Scientist: The target is PtsH from Desulfobacteraceae: MKDAETGLKTLLNTRKTVLIENELGLHARPAAMIARIVRNAEDAVWLVYKNHRADASSVIDILTLNAEKGCRMTVEIESEKDVSVLDELVEFFESGFGENADG

The starting nanobody, numbered sequentially rather than by an antibody scheme, is: QVQLQESGGGVVGPGGSLRLACAFSGRDASRYNMAWFRQTPGEERDFVAAIHGRDGSTSYGDFVEGRFTITRDNAKNTVNLQMNFLKPEDTADYYCAAEEDTGRPYTELYWGQGTQVTVSS

Predicted complex (target, then binder):
């Protein structure tokens, strides 16, 4: 459980901070889309929020974060081979999960 | 083949209690992450509660505020949602969902057909 007192892996470009910008936050629809993006990854991908680490391949695990609009979290990849997946996830967060209006 | 069937919905007065059950068939439910969601007409499904397959850890949506409890019943191969102190805003269709605890590649959630909960005076 101890991942060193530094807390998070900081090597190379394997971590990016993202902001939740949509009104509904990280609900079931964006969680499912995140998991779909991650299925292209070779190794595990994590969402980290409030010292809670969720497996980004699991819709249910993502939802347990209870992340709302305005929350900042870190996307982490375990392998540099997955930088394109990391970039796609960052892009998805930055688009507000494609939700310009709460419909 | 995995199939989910919810039960236990109904009509109850404010402050009342209901116990929902999600019957899991085809496989051992303890190998799956299981969750409850709810939906009102015209809205997205809201996360209610989850229980992880292997470690049994639980999580709840913020609106639950300690009123609901998710549990696993291995003897019946079910996941249950005990709902106490029900409020009119808890009125919704409640859905059970499941996914493999360690699945990659992920393909999709399995969904039940839902059970209606109505809280009215």

Colleague: All the structures and outcomes here are computed, and none has been measured in an experiment.

Scientist: What does P105->T do in the binder's CDR3?

Colleague: The mutant ranks far better and becomes the incumbent. Proline only grazes the target's R39, whereas threonine rests against both R39 and S57. The closer fit may help, as may releasing the backbone from proline's ring.

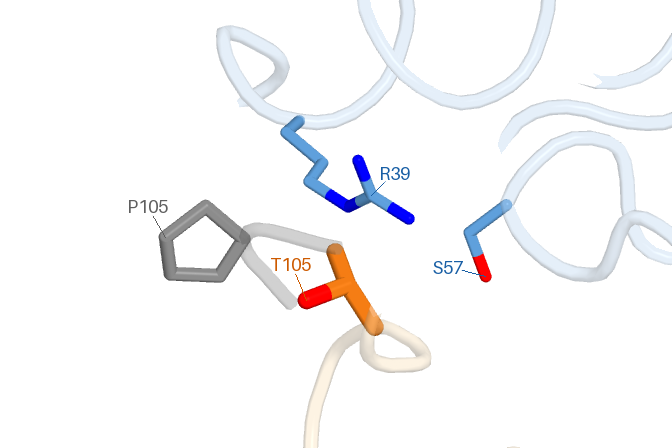
P105->T beside target R39 and S57, with the old binder laid onto the new pose, the old side chain gray, the new one orange and target residues blue. Here and below, any dashes link polar atoms that lie close in one sampled model; the discussion ignores those that don't recur across predictions.

Scientist: With T105 in place, what about R54->S in CDR2?

Colleague: Predicted affinity is lower. Arginine forms a salt bridge with the target's D55, while the short, neutral serine makes no lasting contact. Binder S59 also loses touch with target T64. R54 stays.

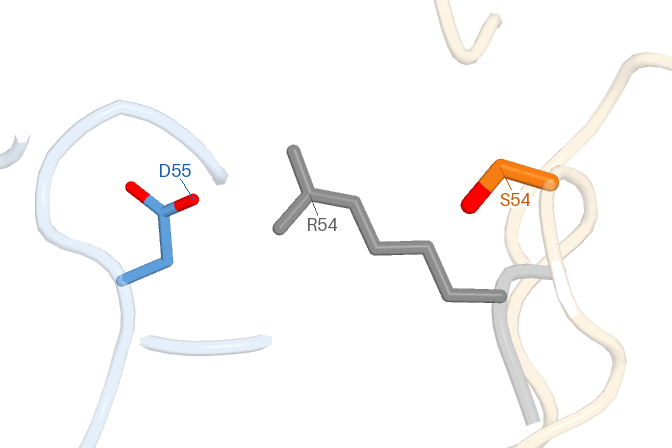
R54->S near target D55.

Scientist: And A35->I in CDR1?

Colleague: That is a much poorer predicted binder. Alanine's methyl group lies against the target's I60. The mutant cannot be placed on the target reliably, so its contacts are unknown, but I suspect there is no room for a larger, branched side chain.

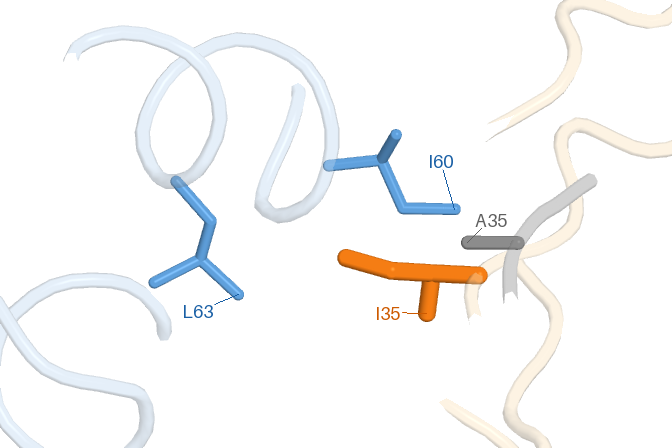
A35->I with target I60 and L63.

Scientist: How does R54->I compare with the incumbent?

Colleague: It ranks worse. The salt bridge to target D55 disappears again, and isoleucine finds nothing to hold instead. Since a small polar residue and a hydrophobic one both fall short, arginine's charge and reach are probably what count.

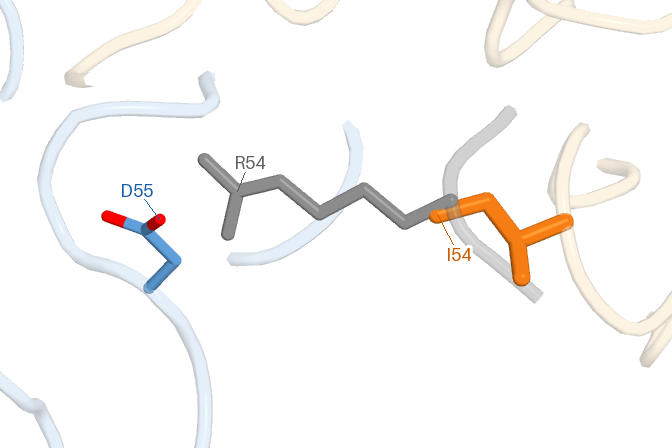
R54->I near target D55.

Scientist: What happens with L109->T in CDR3?

Colleague: This is expected to be a far weaker binder. Leucine sits against V59 and I60, hydrophobic residues on a target helix. Threonine is shorter and more polar, so it plausibly covers them poorly, though the mutant has no dependable pose to confirm that.

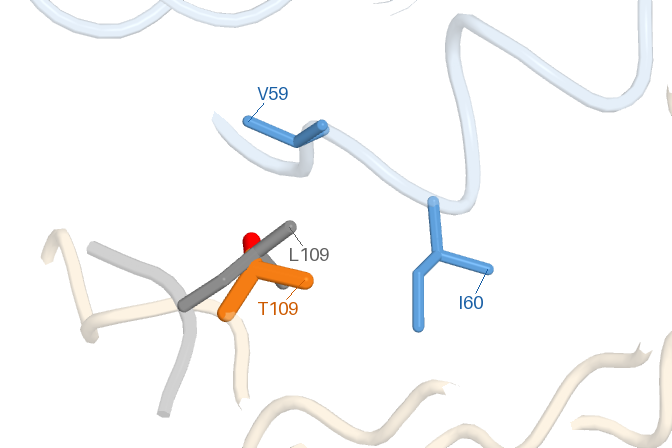
L109->T with target V59 and I60.

Scientist: And L109->A at the same position?

Colleague: Predicted affinity falls sharply, again without a trustworthy pose. Alanine is nonpolar but lacks leucine's reach toward target V59 and I60. Taken with threonine, this suggests the spot needs hydrophobic bulk.

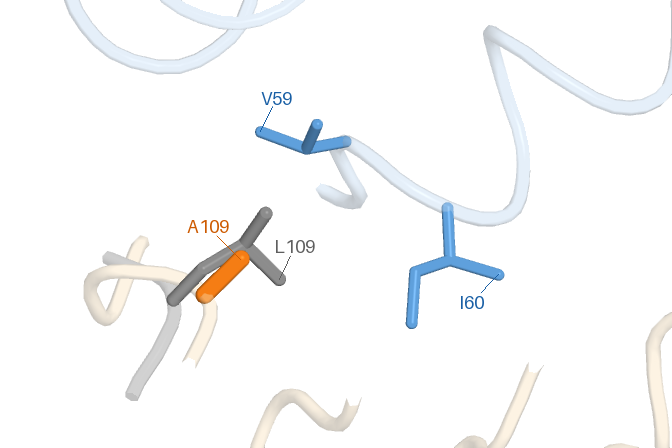
L109->A with target V59 and I60.

Scientist: What comes of T107->P in CDR3?

Colleague: The mutant is a poorer predicted binder. The backbone of T107 hydrogen-bonds to the target's R39. Proline instead leans on target A35 and R36, and that bond is gone. Its ring restricts the loop's shape, and the new packing apparently does not compensate.

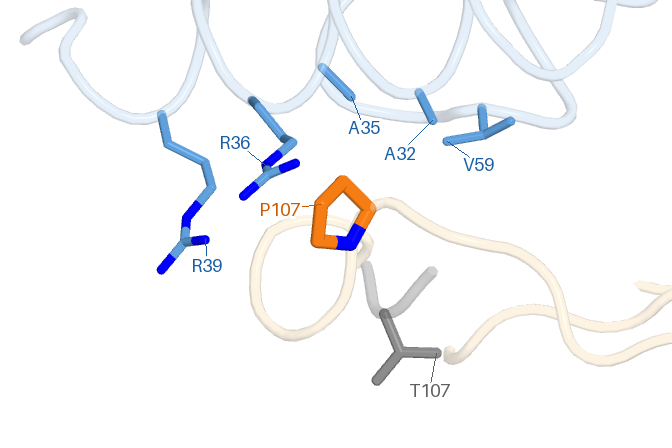
T107->P among target A32, A35, R36, R39 and V59, with the old binder laid onto the new pose.

Scientist: How does D101->K fare, also in CDR3?

Colleague: It ranks better, so the incumbent now carries K101 along with T105. Neither aspartate nor lysine touches the target consistently, and the contacts do not explain the gain. A positive charge might suit the target's acidic residues at a distance, but that is conjecture.

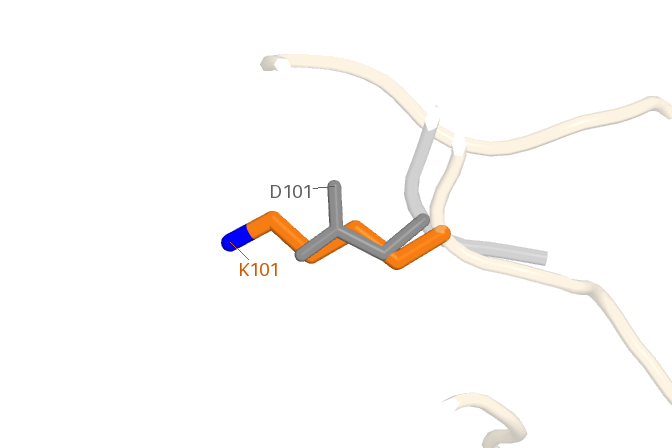
D101->K, with no target residue close enough to be drawn.

Scientist: On that background, what does N33->D do in CDR1?

Colleague: It makes a much poorer predicted binder. Asparagine hydrogen-bonds to target S58 and lies against I60, while aspartate only skims them, despite its similar shape. The binder's K101 gains a salt bridge to target D55, which is not enough. Aspartate cannot donate a side-chain hydrogen bond, and its charge is probably costly beside a hydrophobic residue.

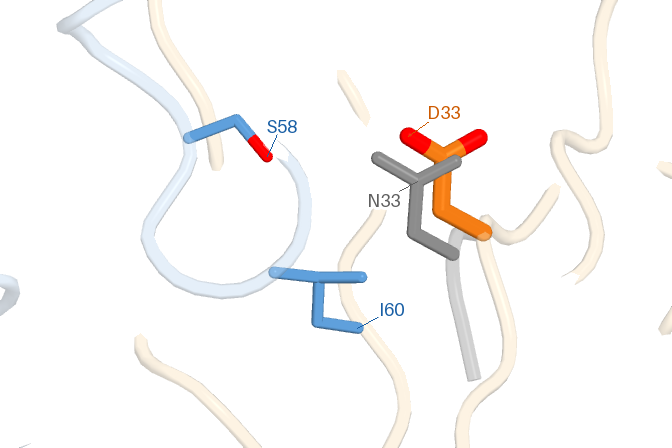
N33->D with target S58 and I60.

Scientist: What about Y106->K in CDR3?

Colleague: Predicted affinity is lower. Tyrosine covers target S57 and S58, and its backbone hydrogen-bonds to R39. Lysine merely rests on R39, and the binder's N33 loses its bond to S58. Binder K101 and R104 gain salt bridges to target D55 and D43, but these seem a poor exchange for what the tyrosine supports.

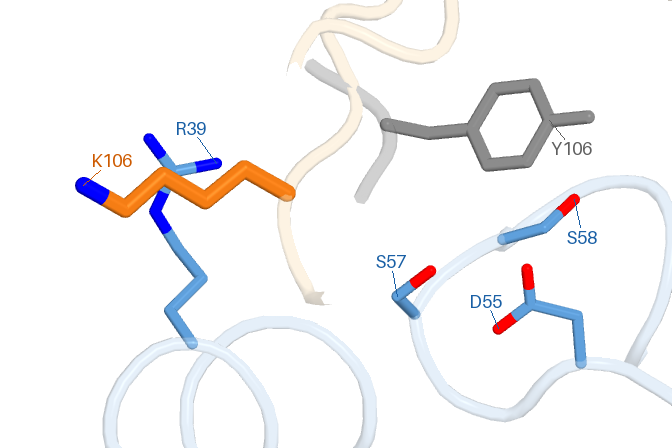
Y106->K with target R39, D55, S57 and S58.

Scientist: How does L109->T do now that K101 is present?

Colleague: It ranks far worse than the incumbent here too. Threonine keeps no stable contact where leucine meets target V59 and I60, and binder D62 parts from target N66. The lysine does not rescue it, which strengthens the case for a sizeable hydrophobic residue at 109.

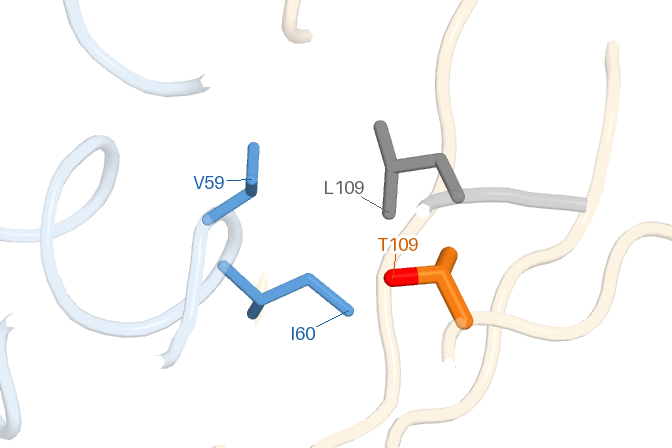
L109->T with target V59 and I60.

Scientist: What follows from E99->D in CDR3?

Colleague: A weaker binder is expected. Glutamate hydrogen-bonds to target S58 and to the backbone of V59 and I60, while touching S58 and I60. Aspartate keeps the S58 bond and the I60 contact but loses the backbone bonds. The pose shifts: binder S59 gains bonds to target L63 and N66, and binder N33 lets go of S58. The charge is unchanged, so glutamate's extra length probably matters.

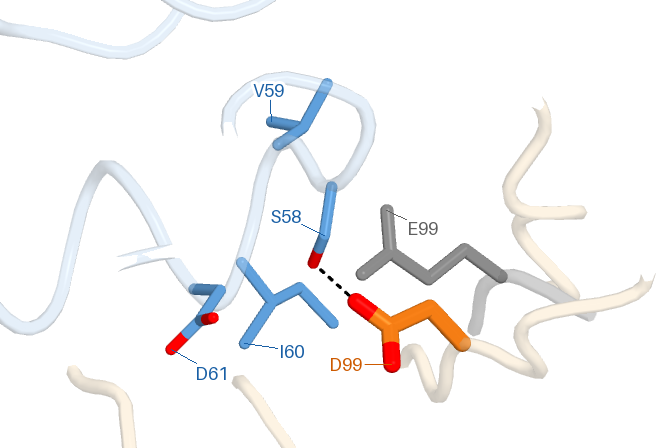
E99->D with target S58, V59, I60 and D61.

Scientist: And Y106->I?

Colleague: That mutant ranks far worse. Isoleucine just brushes the target's R39, with neither tyrosine's backbone bond nor its cover of S57 and S58. The neighbouring binder T105 also leaves S57. Hydrophobicity alone seems insufficient, perhaps because a branched chain cannot reproduce a flat ring.

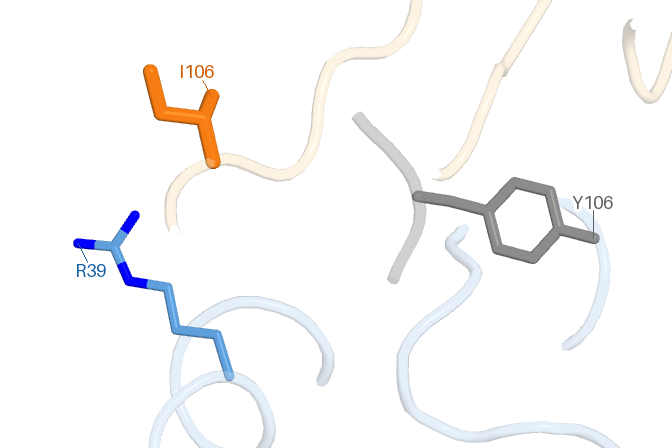
Y106->I near target R39, with the old binder laid onto the new pose.

Scientist: What is the effect of E108->R in CDR3?

Colleague: Predicted affinity is much lower. Glutamate forms a salt bridge with the target's R36, whereas arginine makes no persistent contact and is likely repelled by R36 and R39. Binder T105 and Y106 both come away from target S57, and new salt bridges from binder K101 and R104 do not offset the losses.

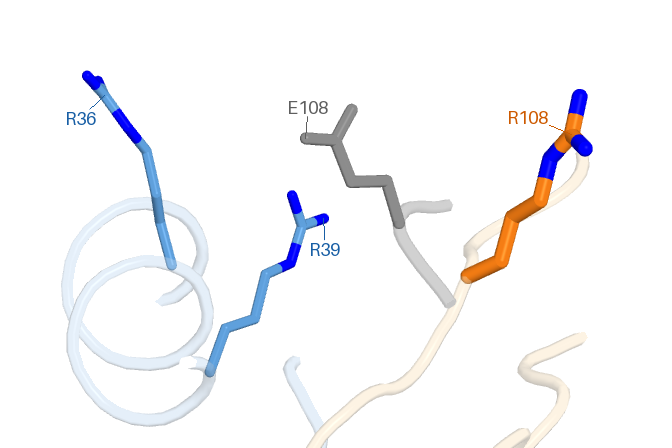
E108->R with target R36 and R39.

Scientist: Where does Y106->N land?

Colleague: It is a far poorer predicted binder. Asparagine hydrogen-bonds to target R39 but leaves S57 and S58 uncovered, and binder F47 loses target T64. Lysine, isoleucine and asparagine all give up the contact with those serines, which points to tyrosine's broad ring as the useful feature.

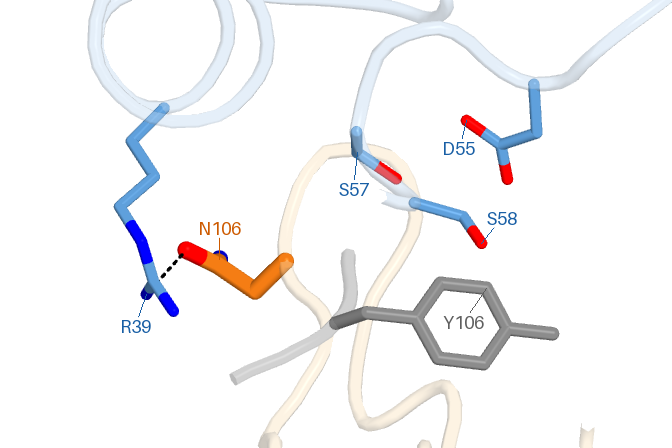
Y106->N with target R39, D55, S57 and S58.

Scientist: What does T105->H give?

Colleague: It ranks about the same, so T105 stays. Threonine touches target S57 in the incumbent. Histidine keeps that contact, adds R39 and A41, and hydrogen-bonds to the A41 backbone, but binder Y106 slips off S57. Gains and losses may cancel, a reminder that more contacts need not mean higher predicted affinity.

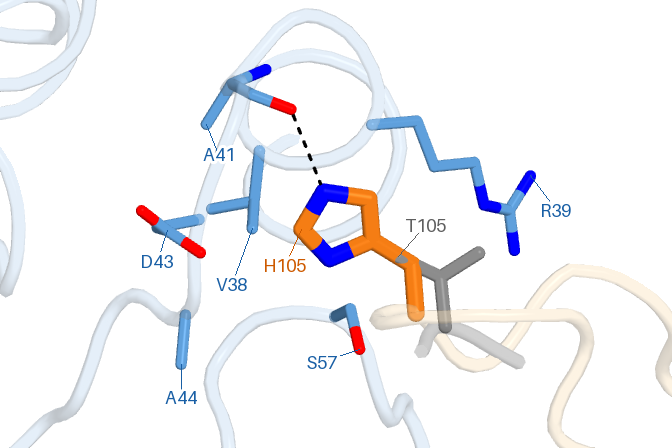
T105->H among target V38, R39, A41, D43, A44 and S57.

Scientist: And A50->Q in CDR2?

Colleague: The mutant is expected to bind much more weakly. Alanine lies just within reach of target I60 and T64. Glutamine presses on I60 and hydrogen-bonds to D61, but binder F47, S59 and Y60 lose their contacts with target L63, T64 and N66, respectively. The longer side chain probably wedges that part of the interface apart.

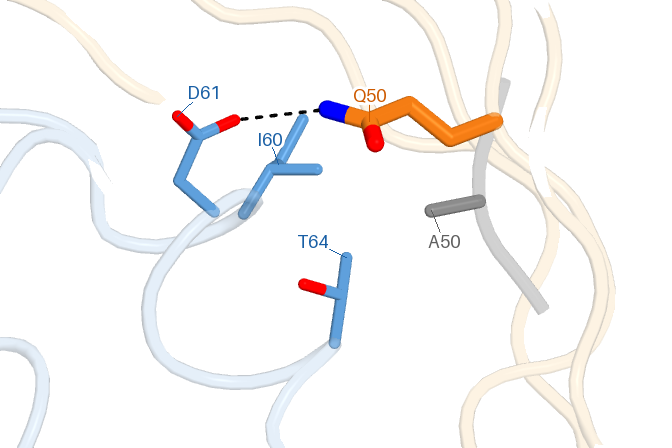
A50->Q with target I60, D61 and T64.

Scientist: How does T107->Y turn out?

Colleague: It ranks far worse. The backbone bond from 107 to target R39 is lost, and the new tyrosine settles on S57 and S58, while binder T105 and Y106 lose S57. It appears to compete for a site that is already filled. As with proline, new packing seems not to replace threonine's arrangement of the loop.

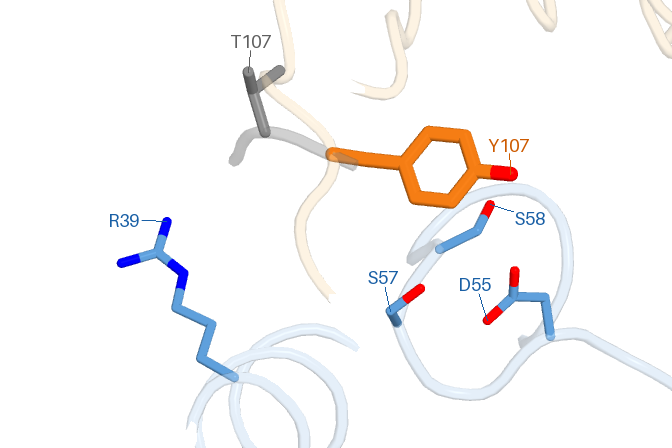
T107->Y with target R39, D55, S57 and S58.

Scientist: What about A97->V, at the base of CDR3?

Colleague: Predicted affinity drops steeply. Both residues make only glancing contact with target I60, and the loss of binder D62's contact with target N66 hardly explains so large an effect. Valine may crowd its neighbours within the binder, but that is a guess.

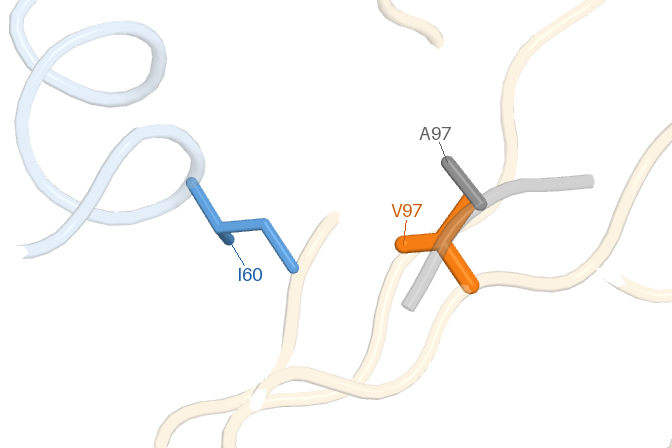
A97->V near target I60.

Scientist: Which design is best overall?

Colleague: The one carrying P105->T + D101->K. It ranks far better than the start, and its interface is predicted with confidence.

Its sequence is: QVQLQESGGGVVGPGGSLRLACAFSGRDASRYNMAWFRQTPGEERDFVAAIHGRDGSTSYGDFVEGRFTITRDNAKNTVNLQMNFLKPEDTADYYCAAEEKTGRTYTELYWGQGTQVTVSS

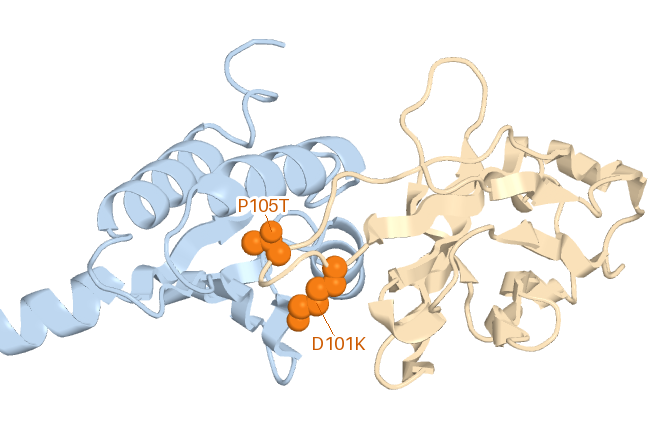
The whole final complex, with the target pale blue, the binder pale orange and the side chains that differ from the start as orange spheres.

Scientist: So what does this target want from a binder?

Colleague: The predictions favor a close hydrophobic fit around the target's V59, I60, L63 and T64. On the binder, that means leucine at 109 and small alanines at 35, 50 and 97. Framework F37 and F47 contribute contacts too, though neither is varied here. Beside that patch, they favor neutral N33 bonding to target S58, and E99, which is long enough to reach the backbone of target V59 and I60.

Further along the binder's CDR3, they favor threonine or histidine over proline at 105, tyrosine at 106 to cover target S57 and S58, and threonine at 107, with its backbone bonded to target R39. Charges do best in complementary pairs, binder E108 with target R36 and binder R54 with target D55, although the latter is not evident in the final model. Lysine is preferred to aspartate at 101 for unclear reasons.

The predictions argue against enlarging those alanines, shortening 99 or 109, adding negative charge at 33, reversing the charge at 108, or trading the existing contacts at 106 and 107 for new ones.